# Mutations in a nanobody against a Boletales methyltransferase-domain protein

The target is the methylated-DNA-[protein]-cysteine S-methyltransferase DNA binding domain-containing protein from Boletales.

Target sequence: MDAAQFNASVFNLIQMIPPQKVTSCGHLAKLAGAPSQARRVNQLVKLLGQMASCAPWHRVVSTSGIVAEHGGLGAAQKQALEDEGVSVRTGILGESRVEFSRWGWFPENAKLVSGVDSDDEWGA

Starting nanobody, numbered sequentially along the chain: EVQLVESGGGLVQAGGSLRLSCAASGSVFGVLLTGWYRQAPGKQRVVVASISSGGIIRYSNSVKGRFTISRDNAKNTVYLQMNSLKPEDTAVYYCWLLKADLRKYWGQGTQVTVSS

A model of the two together, with the target as the first chain:
């Protein structure tokens, strides 16, 4: 799977995360068929947040459940989650965390995104 | 490598309608997301509406129910139908596009002015 196909698959998965649910960069990478590529998922999530896009980038947190640190994008992510009613707690080191046992969305496979994620849909 | 050309802006009285068009040319393969931003005088550029490659449409709260985004894939064109226009909608409207290689493209903008 080339990088553009991977990005398109991850983008479509992000669009499918339900309200009041979160998932991890690692799980999205797994669903997109490249489980070692969580860093590339994180890059896309950051880009979507920087664009102030309507895409629900705020529902994607680190594999450890951490919302990004203070300043800039992290504060916006925490606020967007709290606006949806998702609890964001402070961890022992002062980090913002989301409890996956309560708010997690971790489907086993990506069958909902097959065929819909075609790179040709702009032209269709 | 992608060029975006907006059209359809102009002066309109409050309560009126305008339809913006954004024609994309060049390498339009692999689009993830496209839509419209606007920038009012002295303000930051803000999202108005977007449509994903999968057809998911999202609006800012300020335009929901009044604006409709659509696209014609055969013409590589995205539209913004703006109804019930208010003076607060006065801005330069920019078409934009994000490709799967994560490159972003912007149009030069079209002015919309809504008089009271």

All structures and binding outcomes are computed predictions, untested by experiment.

(1) F29Y adds a hydroxyl to a CDR1 ring that only grazes target D119. The variant is expected to bind about as tightly as its parent, the starting design, which is retained. Y29 brushes target G123, and binder R71 gains a hydrogen bond to the target D120 backbone. These peripheral contacts appear to add little.

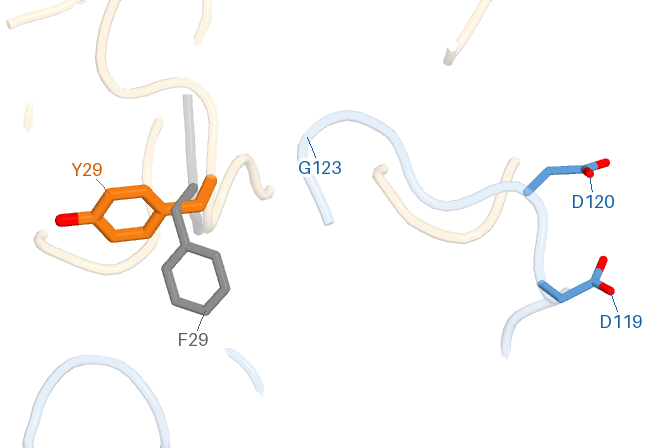
F29Y beside target D119, D120 and G123, with the old side chain gray, the new one orange and target residues blue. Only one of the repeated predictions is pictured each time, with dashes for its possible hydrogen bonds; the discussion ignores those that don't recur across predictions.

(2) S50D puts an acid in CDR2, where serine lightly touches target C54. The prediction reads as probably no real difference in affinity, and the parent stays. D50 lies against C54 and hydrogen-bonds to its backbone and to target S53, while binder V31 leaves target W122. The cost of desolvating a carboxylate may cancel the new bonds.

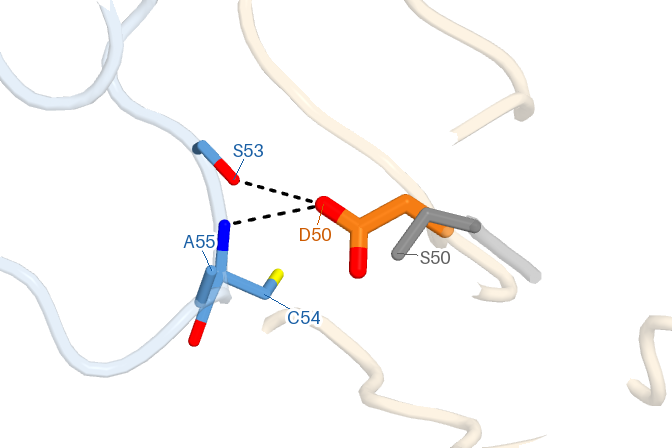
S50D with target S53, C54 and A55.

(3) I56V+L102W shortens a CDR2 residue resting on target Q15 and enlarges a CDR3 residue lying against target N7 and L47. Put simply, the binder is predicted to hold far less tightly, and the pair is dropped. No reliable binding geometry emerges. Tryptophan may be too bulky here, although neither mutation is tested alone.

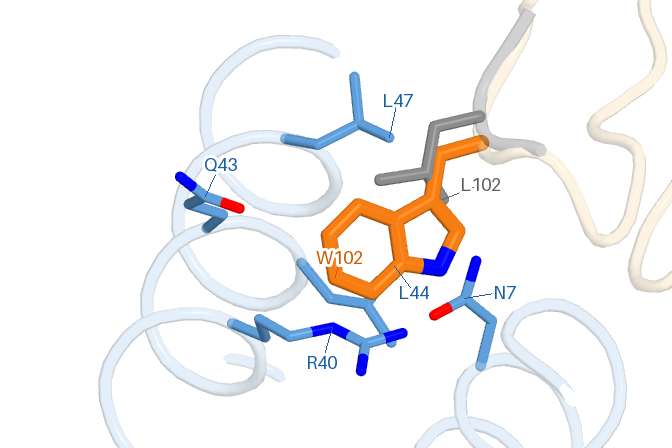
L102W with target N7, Q43, L44 and L47.

(4) F29N+A100F replaces the ring near target D119 and a CDR3 alanine that touches target A4 and bonds through its backbone to target N7. Per the model, the pair probably impairs recognition severely, so the parent stands. F100 keeps these contacts and reaches target A8, but the pose shifts and binder L32 loses A8. The large ring may displace its neighbors.

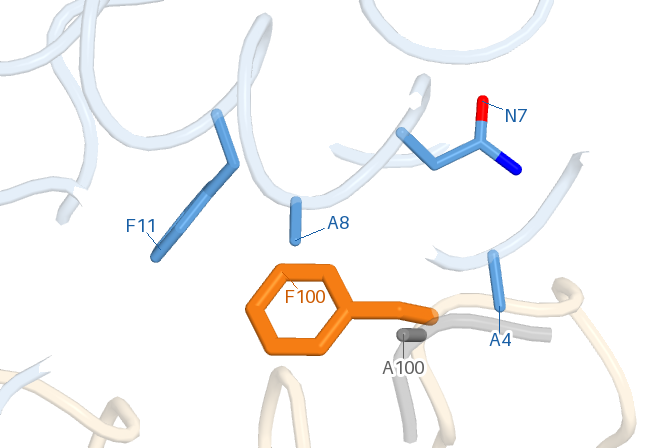
A100F with target A4, N7, A8 and F11.

(5) S53D+L102V alters a CDR2 serine grazing target N12 and the leucine against target N7 and L47. One would expect weaker binding than the parent's, and neither mutation is kept. D53 has no stable partner, V102 retains only L47, and the shifted binder loses contacts with target W122. Shorter reach or an unpaired charge could be responsible.

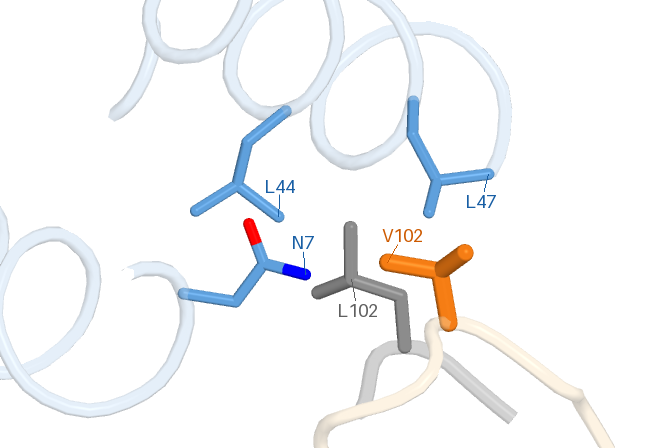
L102V with target N7, L44 and L47.

(6) I56S puts a small polar residue in place of the isoleucine resting on target Q15. The computed result is probably no real change in affinity, leaving the parent in place. S56 only skims target Q15 and C54. Bulk here seems dispensable, which casts suspicion on L102W in variant 3.

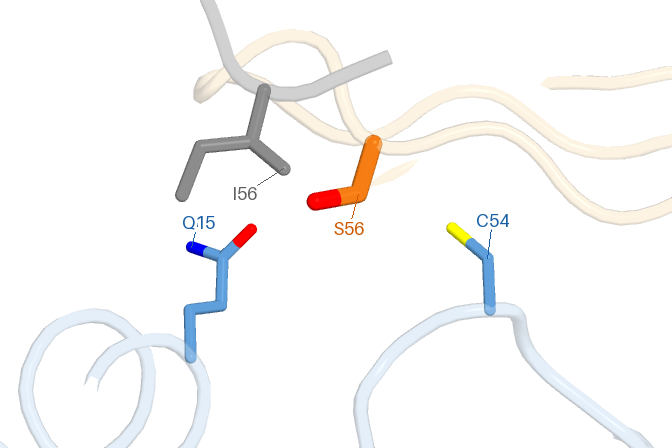
I56S with target Q15 and C54.

(7) G30Y+S52H changes a CDR1 glycine with no lasting target contact and a CDR2 serine against target F11. In short, the modelled binder holds less tightly, and the pair is discarded. Y30 finds no partner, while H52 touches target F11 and Q15. The contacts do not explain the loss, though crowding or lost glycine flexibility might.

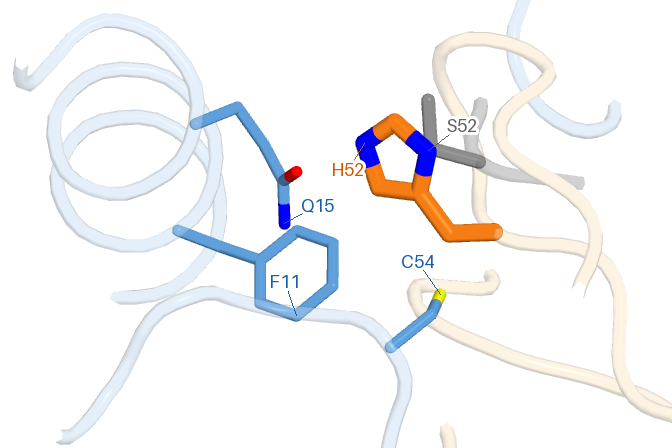
S52H with target F11, Q15 and C54.

(8) F29L+L32Y changes the ring near target D119 and a CDR1 leucine seated against target A8 and F11. The model indicates that recognition probably suffers greatly, and the parent remains. The variant cannot be placed on the target with confidence. Tyrosine may fit poorly where leucine meets the helix, but its effect is not isolated.

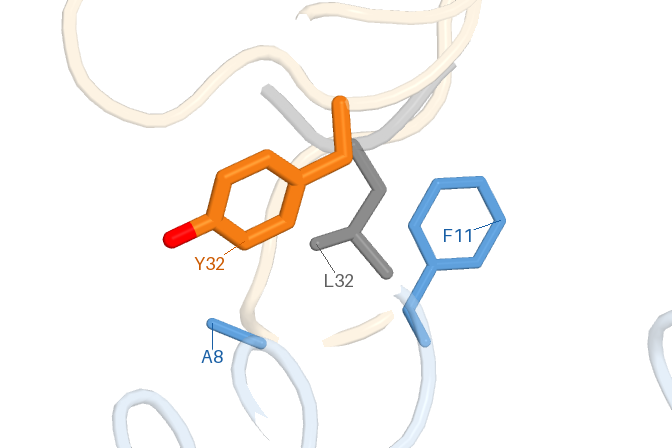
L32Y with target A8 and F11.

(9) V28F+T34I enlarges two CDR1 residues at target W122, which V28 grazes and T34 rests against. Binding is expected to match the parent's, and the pair is not adopted. Both new side chains contact W122, while binder L98 loses target M51. The changes may offset each other, or W122 may already be adequately covered.

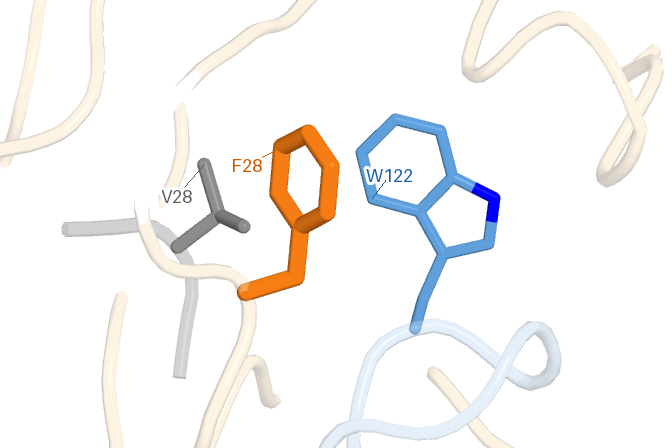
V28F with target W122.

(10) G30H+V31K replaces the noncontacting glycine and the valine against target W122. The prediction points to a probable large loss in affinity, so the parent is kept. No dependable pose is available to interpret. A charge in a nonpolar site could be at fault, as could removing glycine 30, a change shared with variant 7.

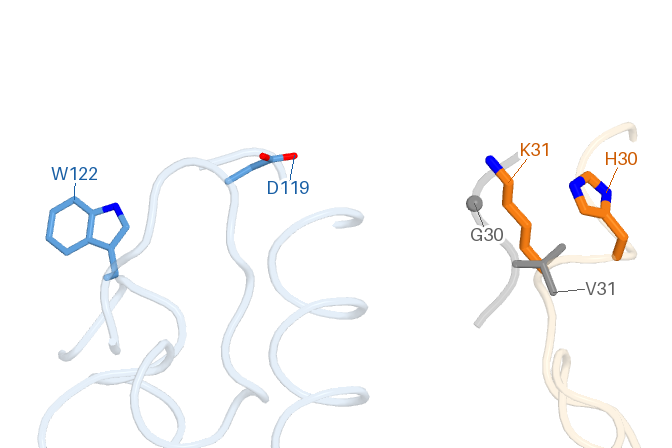
G30H+V31K with target D119 and W122.

(11) K104Q removes the charge from a CDR3 residue lying across target L47 and M51. Put simply, the binder is predicted to hold more tightly, and this variant becomes the parent. Q104 keeps M51, which binder Y37 and W106 now press against, while binder L98 loses M51 and V31 loses target W122. A neutral amide probably suits this hydrophobic patch better than lysine does.

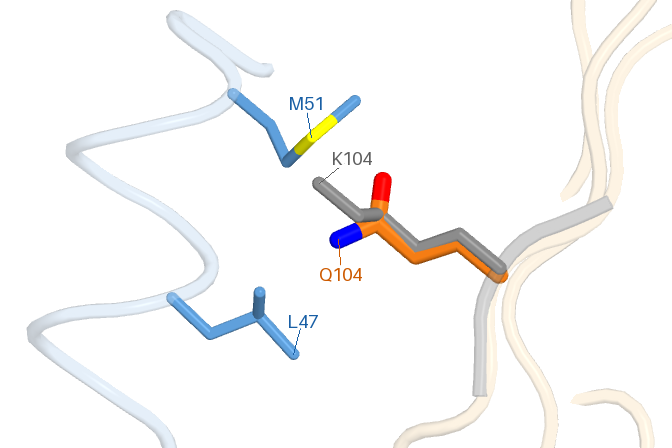
K104Q with target L47 and M51.

(12) L33I+L98F changes a CDR1 leucine against target F11 and a CDR3 leucine that now touches target L47. Per the model, the pair probably enhances recognition, and it joins K104Q in the parent. I33 keeps F11, while F98 spans target L44, L47, L48 and M51. Binder S52, S53 and the G54 backbone gain hydrogen bonds to target Q15. Fuller hydrophobic coverage and a better seated CDR2 are plausible causes, though neither mutation can be credited alone.

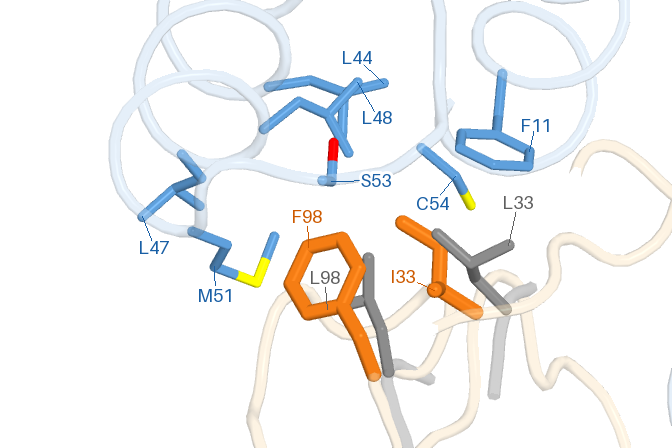
L33I+L98F with target F11, L44, L47, L48 and M51.

(13) S52N+S53Y enlarges the serines bonded to target Q15, of which S52 also touches target F11. One would expect far weaker binding, and the parent is unchanged. N52 merely brushes Q15, Y53 has no stable contact, and binder G54 and I56 lose Q15 as the pose shifts. Small side chains seem necessary for this turn to approach closely.

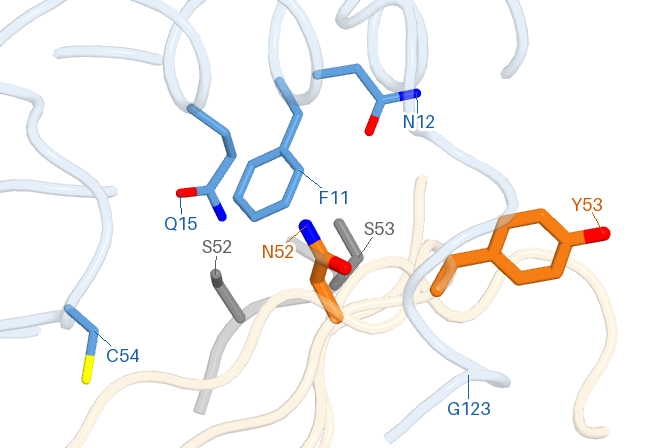
S52N+S53Y with target F11, N12, Q15 and C54.

(14) F29K+I33H replaces a phenylalanine now without a steady partner and the isoleucine against target F11. The computed outcome is probably a large drop in affinity, and both are set aside. K29 makes no lasting contact, and H33 touches target F11 and A55. Binder S52 loses F11, while binder S53 and G54 lose their bonds to target Q15. A polar ring at 33 may unseat CDR2.

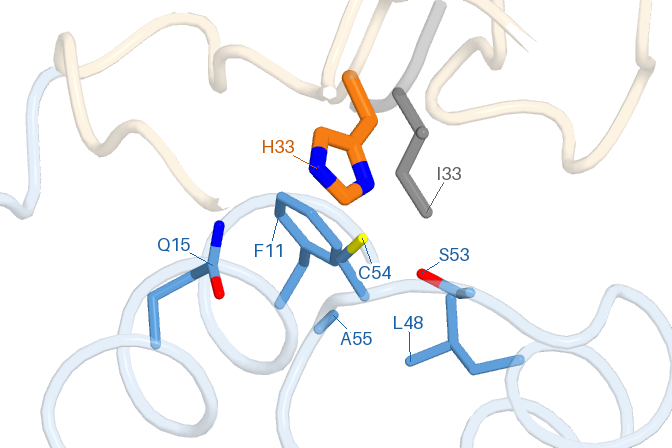
I33H with target F11, Q15, C54 and A55.

(15) F29H exchanges that same unengaged phenylalanine for a smaller, polar ring. In brief, the binder is predicted to hold much as before, and the parent stays. H29 meets target G123, whose backbone gains a hydrogen bond with binder N76. Contacts so near the target's chain end may be too mobile to matter.

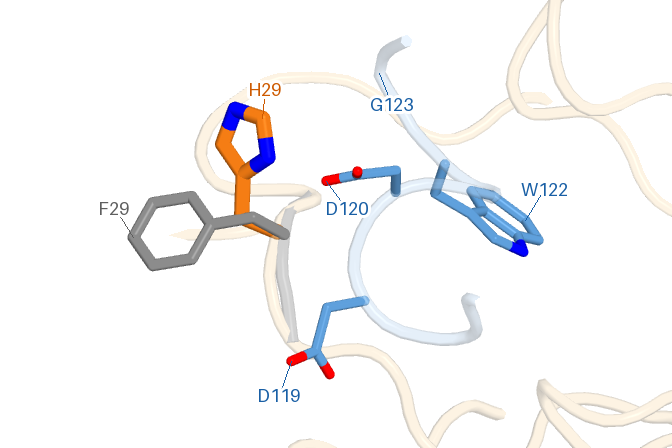
F29H with target D119, D120, W122 and G123.

(16) F29M+I33V changes the unengaged ring and trims the isoleucine against target F11. According to the model, recognition is probably impaired, and the pair is not kept. M29 finds no partner, and V33 touches target F11 and C54. The pose shifts, and binder S52 and S53 lose their bonds to target Q15, although binder R58 gains one. Isoleucine's extra carbon may help position CDR2.

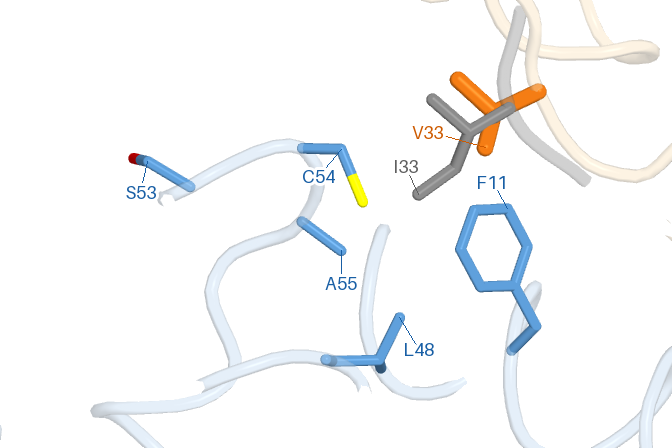
I33V with target F11, L48 and C54.

(17) F29V+S52K replaces the unengaged ring and the serine that touches target F11 and bonds to target Q15. The variant is expected to bind far more weakly than the parent, which is retained. V29 grazes target A124, and K52 lies along target F11, Q15 and C54, but binder S53, G54 and I56 lose Q15. The long, charged side chain probably pushes the turn away.

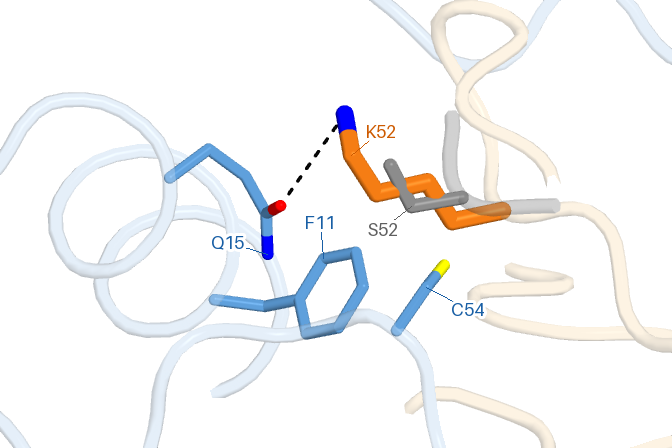
S52K with target F11, Q15 and C54.

(18) F29N+I57T places polar residues at the unengaged CDR1 position and at a CDR2 isoleucine skimming target C54. The prediction suggests no real difference in affinity, and the parent stands. N29 brushes target W122, and T57 still skims C54. Both positions appear peripheral, which implicates A100F in variant 4, although that variant has a different parent.

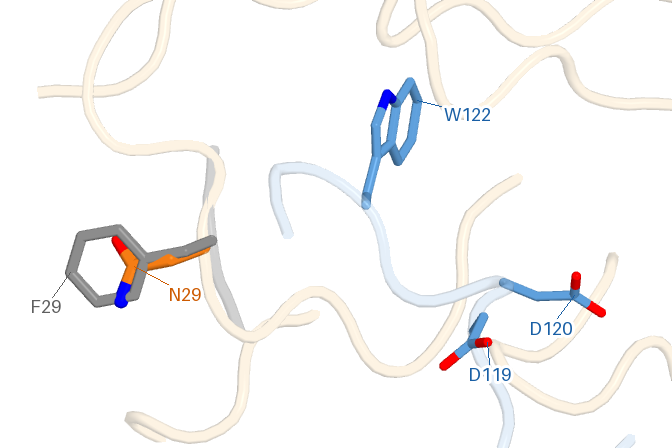
F29N with target D119, D120 and W122.

The best design is variant 12, which carries L33I+L98F+K104Q. It has a confidently modelled interface and is predicted to bind far better than the starting nanobody.

Final sequence: EVQLVESGGGLVQAGGSLRLSCAASGSVFGVLITGWYRQAPGKQRVVVASISSGGIIRYSNSVKGRFTISRDNAKNTVYLQMNSLKPEDTAVYYCWLFKADLRQYWGQGTQVTVSS

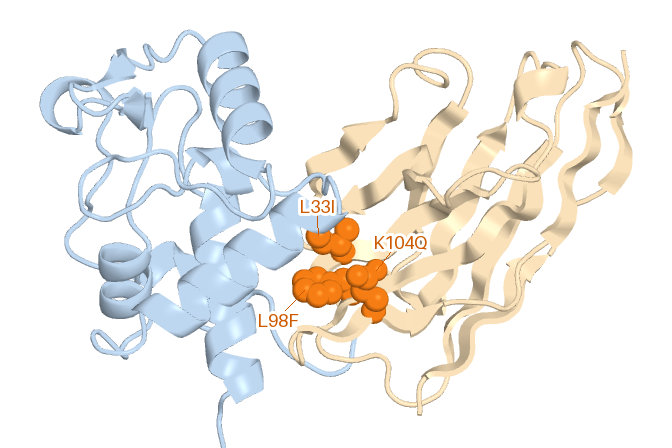
The final complex, with the target pale blue, the binder pale orange and the side chains changed by L33I+L98F+K104Q as orange spheres.

The predictions favor a binder that covers the target's hydrophobic L44, L47, L48 and M51 patch with uncharged CDR3 side chains: aromatics at 96 and 98, leucine at 102 and glutamine at 104. Along the target helix bearing A4, N7, A8 and F11, they favor a close fit, with binder alanine at 100, leucine at 32 and an aliphatic residue of isoleucine's size at 33. Target Q15 is best served by the compact binder turn of S52, S53 and G54, which supplies hydrogen bonds. Target W122 rests among binder A24, T34, V78 and L97, and added bulk nearby brings no predicted gain.

Binder positions 29, 50, 56 and 57 tolerate at least some polar replacements without improving. The predictions disfavor enlarging 52 or 53, placing aromatics at 32, 100 or 102, shortening 33 or 102, putting histidine at 33, charging 31 and replacing glycine 30. These cautions all come from paired mutations, so they are firmest where the pattern recurs, above all at position 52.